The target, a SnoaL-like domain-containing protein: MREEIVEALAEVASALDRRDWEALGASFTDDAEGYSASGRDAIVAVVRAHLGGCGPSQHLLGNHRIEIDGDTARSLTYGRVHHVAADGDAVYECFGEYDDRWVRSPGGWRLTRRVFTVSYELGDRAVLQPG

The starting binder, a 120-residue nanobody: QLQLVESGGGLVQAGGSLRLSCTASGFTAAMGWFRQGPGKEREFVASITWNGGSTYYADSVKGRFTISRDNAKNTLYLQMNSLKSEDTAVYYCAANGLFGSVGTPNGVYWGKGTRVTVSS

Backbone model:
Amino acid sequence: MREEIVEALAEVASALDRRDWEALGASFTDDAEGYSASGRDAIVAVVRAHLGGCGPSQHLLGNHRIEIDGDTARSLTYGRVHHVAADGDAVYECFGEYDDRWVRSPGGWRLTRRVFTVSYELGDRAVLQPG
Amino acid sequence: QLQLVESGGGLVQAGGSLRLSCTASGFTAAMGWFRQGPGKEREFVASITWNGGSTYYADSVKGRFTISRDNAKNTLYLQMNSLKSEDTAVYYCAANGLFGSVGTPNGVYWGKGTRVTVSS
């Protein structure tokens, strides 16, 4: 059960970094909330509008704290996300925590709610503006 | 880099209305309005998700203020009706990327503010 959520977290991070919008959407329930959007389709749309227009990224996760209650779960996970400008040498990093809510479905665990709270930033915020 | 520019503030009599605007120079996800009255801490007023699917209001303004956005114009609005003297404040536009944390010191962009004065 815990291992399944850790793997699901890694799959979301990988989908974000690969810009795999279909895989990203599959990680959310239809009515999920996250990324400053309401609903799976809106979440994918806003992430695509933002990260899809940015240079490469890597989402590195760790320090998982997971509470499972039957078919629902909550996870708190540190995130360190590194971004490189699409052109040039500029970099941006943010450090924060994902506060995630999950539901078990036939296809695995899916996110119902994701909130990322930034603790620290390094580098040039301009790297996060899509081109 | 990202700039938020507010406009529409001014002097208005109690019971009156104003519409504030905020134009962003680049991508924003969630956006919101905060205000700081004389001698007070900056406080939350309203916020809106990227797609407009959810709006949130402080209890003190609920029913009187309406937040909206036009992503084609990169513009956020605040319609303020039934204004009271306690609404007197500098109003600040705020925005984030994809972090979801509006109102924290990190990951949020702030405008310079627009002054609203409600006279009795």

Numbering runs sequentially along each chain, without an antibody scheme. The site spanned target helices, strands and a loop around S36. In the binder's first recognition loop, CDR1, F27 lay against target A49, H50 and P130. CDR2 ran along target S36 and S38, while CDR3 reached from target Y35 and V46 across to F116, V118 and R125.

All structures and binding effects here were computed, and none was measured. Each design was built on the best one so far, called the template, and compared with it.

## Design 1: position 108

The modeled complex suggested that swapping V to D at position 108 greatly loosened binding. The valine's backbone had hydrogen-bonded to target R125. An acid might seem a natural partner for arginine, but the variant could not be placed reliably, leaving the loss unexplained.

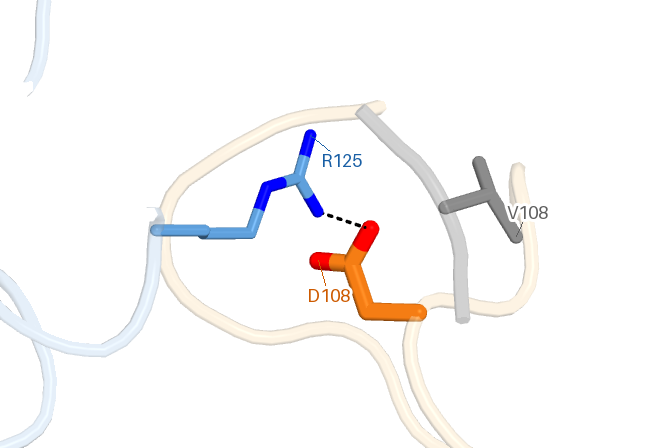
V to D at position 108 beside target R125, with the old side chain gray, the new one orange and the target residue blue. The close-ups each come from a single predicted structure, whose polar contacts are dashed; a bond that most other predictions lack is treated as absent in the text.

## Design 2: positions 49 and 105

With T to N at position 49 and P to G at position 105, the variant was by far the better predicted binder and became the template. N49 kept threonine's contact with target S36 and added a hydrogen bond to S38, plausibly because its amide reached farther. Position 105 had no lasting target contact before or after, but neither swap was tested alone.

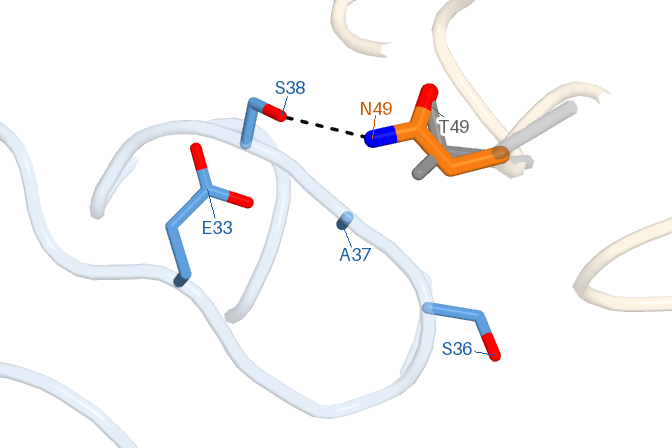
T to N at position 49, with target E33, S36, A37 and S38.

## Design 3: positions 51 and 54

Upon swapping N to E at position 51 and S to D at position 54, the binder roughly retained its modeled affinity, and the template stayed. E51 preserved the hydrogen bond to target S38's backbone and added contact with A37. D54 sat near the like-charged target E33, and binder positions 49 and 54 both lost their bonds to S38. Why this cost so little was unclear.

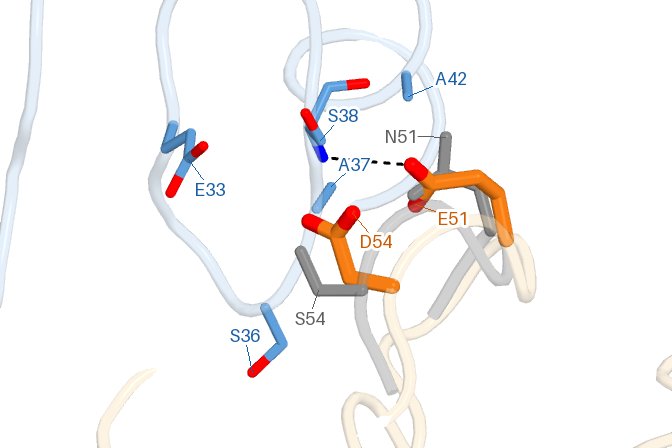
N to E at position 51 and S to D at position 54, with target E33, A37, S38 and A42.

## Design 4: position 103

For G to R at position 103, predicted binding was stronger than the template's, and the swap was kept. Neither residue made a persistent target contact. Nearby, binder N106 gained contacts with target T117 and V118, so replacing a flexible glycine may have helped indirectly by settling CDR3.

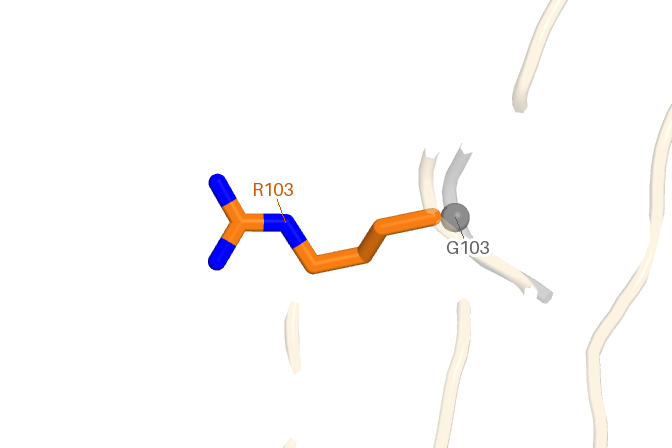
G to R at position 103, with no target residue near enough to draw.

## Design 5: positions 98 and 100

Given L to F at position 98 and G to L at position 100, binding was expected to be greatly diminished. L98 had nestled among target Y35, V46, V47, H50 and L51, while G100 grazed F116 and V118. Larger side chains may have crowded this surface, though no dependable structure emerged to implicate either.

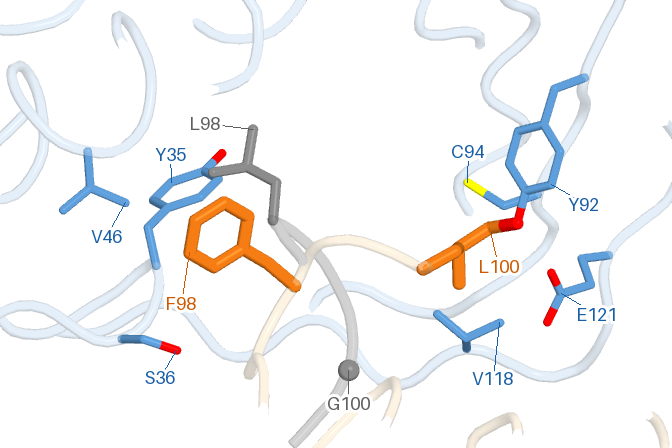
L to F at position 98 and G to L at position 100, with target Y35, V46, Y92 and V118.

## Design 6: positions 30 and 54

Modeling suggested that A to V at position 30 with S to T at position 54 loosened binding severely. A30 had brushed target S36, and S54 had hydrogen-bonded to target S38. Both replacements branch close to the backbone and might have fitted poorly beside this loop, but the variant's placement was too uncertain to tell.

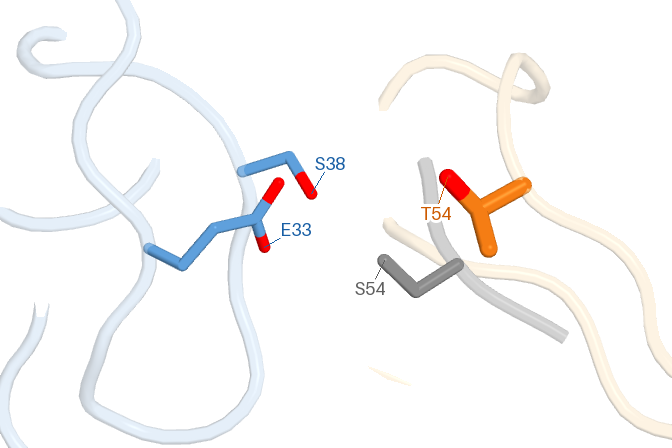
S to T at position 54, with target E33 and S38.

## Design 7: positions 99 and 101

Between the template and the variant with F to Y at position 99 and S to T at position 101, the better predicted binder was the variant, so both swaps were carried forward. Y99 retained the ring's contacts with target C94, F116 and L128, added V81 and Y92, and hydrogen-bonded to H83. Tyrosine plausibly suited a hydrophobic pocket containing a polar partner. T101 newly skimmed target V115 and F116 and may have contributed too.

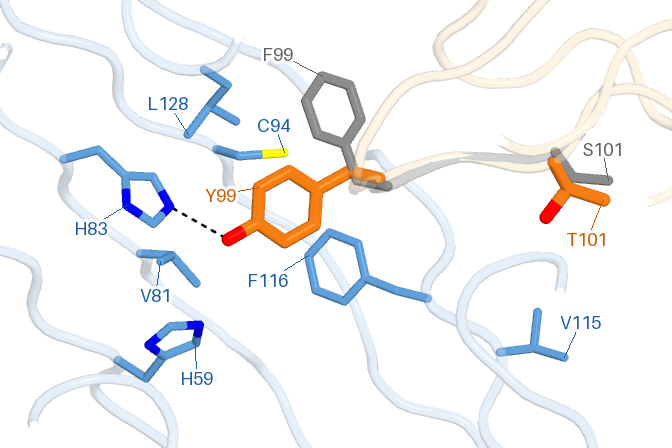
F to Y at position 99 and S to T at position 101, with target V81, H83, C94, V115 and F116.

## Design 8: positions 29 and 101

Upon swapping A to F at position 29 and T to Y at position 101, the binder lost predicted affinity. Both rings made fuller contact than their predecessors, F29 with target S36, V46 and H50, and Y101 with target V115. However, binder L98 lost target V47 and L51, and binder W50 lost target A42. The added bulk may have displaced better contacts.

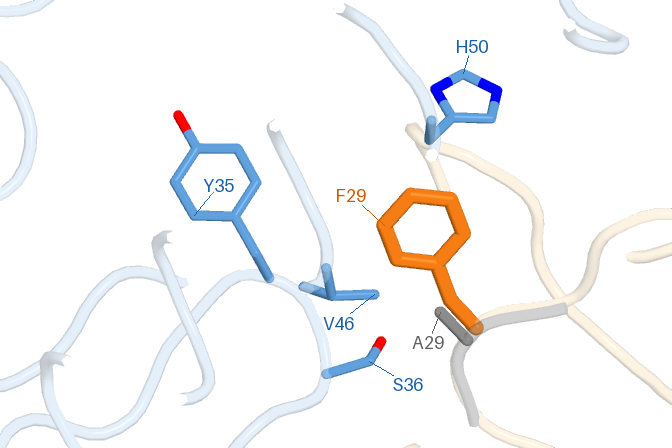
A to F at position 29, with target Y35, S36, V46 and H50.

## Design 9: position 30

For A to K at position 30, computed binding was far weaker than the template's. Lysine pressed against target S36, which alanine had only brushed, and binder N106 lost contact with target T117. These modest changes hardly explained the drop, although together with design 6 the result suggested that position 30 needed a small residue.

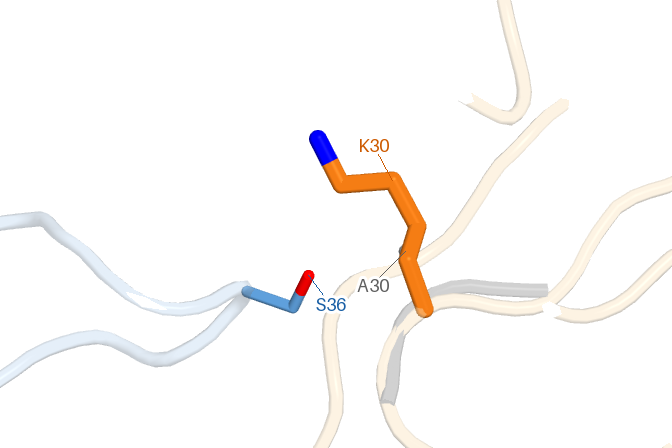
A to K at position 30, with target S36.

## Design 10: positions 49 and 108

Given N to Y at position 49 and V to N at position 108, expected binding fell sharply. Y49 still lay against target S36 and A37 but lacked the hydrogen bond to S38, and binder S54 lost its bond to target E33. At position 108, the backbone bond to target R125 gave way to a glancing contact. New backbone bonds from binder G100 and G107 to target F116 and R125, respectively, apparently did not compensate.

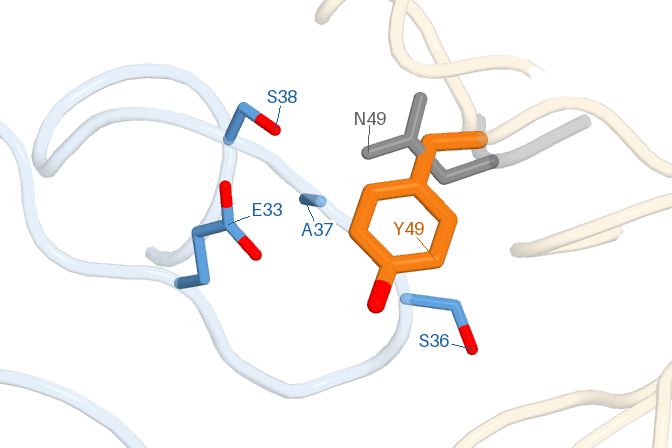
N to Y at position 49, with target E33, S36, A37 and S38.

## Design 11: position 106

The modeled complex suggested that N to R at position 106 loosened binding. Asparagine had rested against target T117 and V118 and hydrogen-bonded to the V118 backbone, whereas arginine merely grazed T117. A short amide probably matched the distance to this strand better.

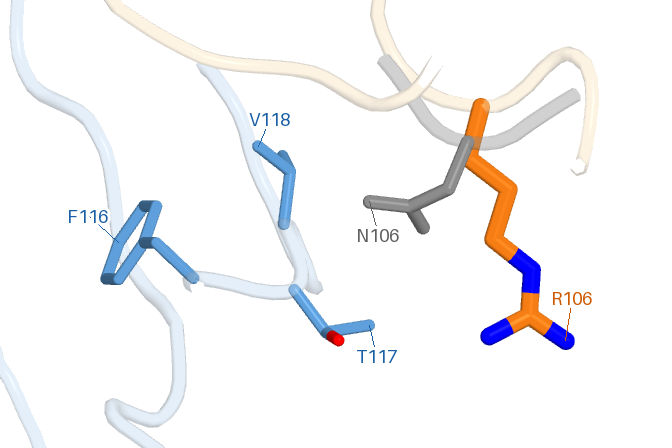
N to R at position 106, with target F116, T117 and V118.

## Design 12: positions 106 and 109

Between the template and the variant with N to H at position 106 and Y to T at position 109, the better predicted binder was the template. H106 did not maintain asparagine's hold on target T117 and V118, and T109 lost tyrosine's contact with target R125. Backbone bonds from binder F27 to target Q129 and binder V108 to target R125 also disappeared. Either swap could have been responsible.

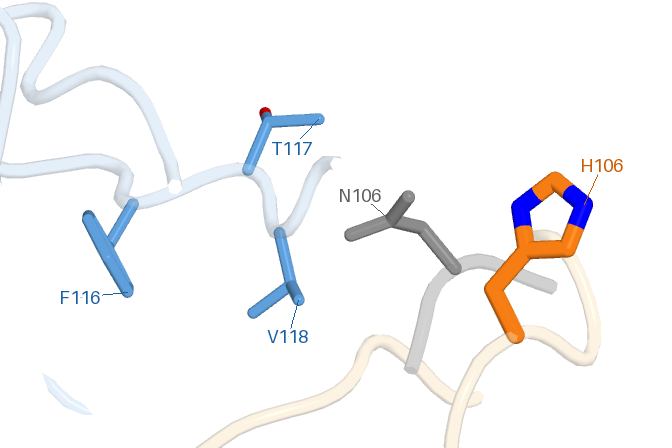
N to H at position 106, with target F116, T117 and V118.

## Design 13: positions 99 and 106

Upon swapping Y to E at position 99 and N to R at position 106, the binder lost much of its modeled affinity. Of tyrosine's target partners, E99 kept only C94 and F116, while R106 just skimmed target V118. The drop exceeded that for R106 alone, suggesting an added cost for putting a charge in the ring's largely nonpolar pocket.

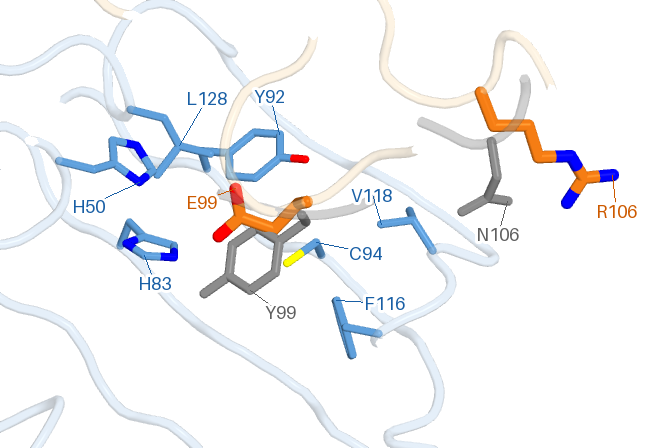
Y to E at position 99 and N to R at position 106, with target H83, Y92, C94, F116 and V118.

## Design 14: position 50

For W to Y at position 50, predicted binding was about on par with the template, which stayed. Tyrosine preserved the backbone-to-backbone hydrogen bond with target S36 and the contact with V46, trading A42 and A45 for A37. Either aromatic ring seemed adequate here.

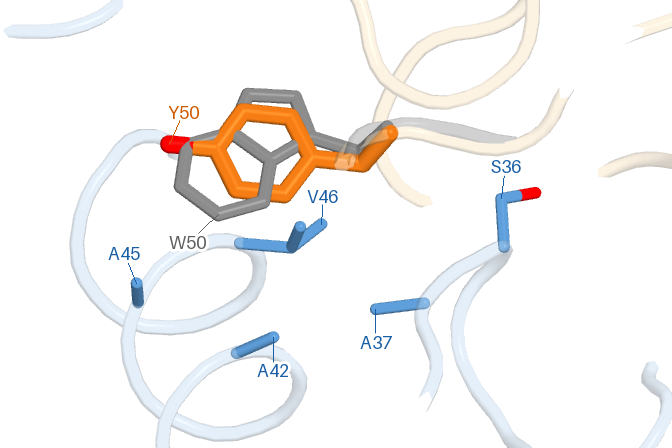
W to Y at position 50, with target S36, A37, A42, A45 and V46.

## Design 15: position 49

Given N to I at position 49, binding was expected to be diminished. Isoleucine touched target S36, A37 and S38, but its hydrocarbon side chain could not replace asparagine's hydrogen bond to S38. Binder S54 also lost its bond to target E33. Threonine and tyrosine had lacked the S38 bond too, suggesting that it helped, although design 3 had tolerated its loss.

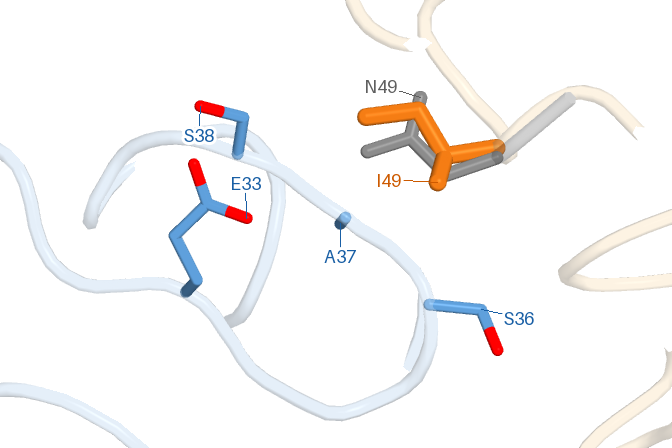
N to I at position 49, with target E33, S36, A37 and S38.

## Design 16: positions 99 and 101

The modeled complex suggested that Y to E at position 99 with T to N at position 101 loosened binding. Of the target pocket, E99 contacted only F116, and N101 lost threonine's light touch on target V115 and F116. Losing the ring and its bond to target H83 was a likely cause, though the glutamate was never tested alone.

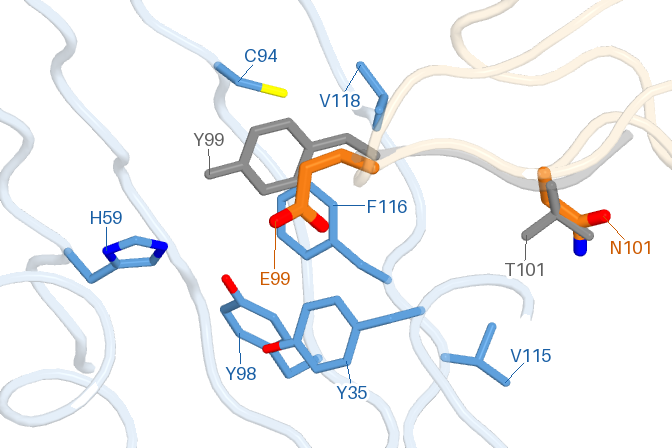
Y to E at position 99 and T to N at position 101, with target C94, V115, F116 and V118.

## The overall best design

Design 7 ranked best, with far stronger predicted binding than the start. It carried T to N at position 49, F to Y at 99, S to T at 101, G to R at 103 and P to G at 105.

Its sequence: QLQLVESGGGLVQAGGSLRLSCTASGFTAAMGWFRQGPGKEREFVASINWNGGSTYYADSVKGRFTISRDNAKNTLYLQMNSLKSEDTAVYYCAANGLYGTVRTGNGVYWGKGTRVTVSS

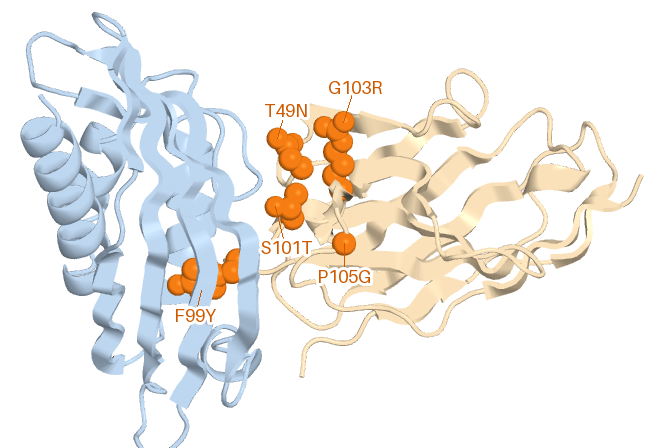
The whole final complex, with the target pale blue, the binder pale orange and the side chains that differ from the start as orange spheres.

Along the target's S36 to S38 loop, the predictions favored a hydrogen-bonding asparagine at binder position 49, tryptophan or tyrosine at 50, and a small alanine at 30. Binder positions 51 and 54 accepted a pair of acids.

In CDR3, they favored leucine at 98 against the target helix bearing V47 and H50, tyrosine at 99 in the pocket containing target H83, and a short amide at 106 beside target V118. Binder V108 and Y109 held target R125, and arginine at 103 appeared to help indirectly.

The predictions argued against bulk at binder position 30, a hydrophobic residue at 49 and a longer side chain at 106. On the less direct evidence of paired swaps, they also disfavored an acid at 99 and larger residues at 29, 98, 100 and 101. Even beside the target's positively charged R125, they strongly preferred valine to aspartate at binder position 108.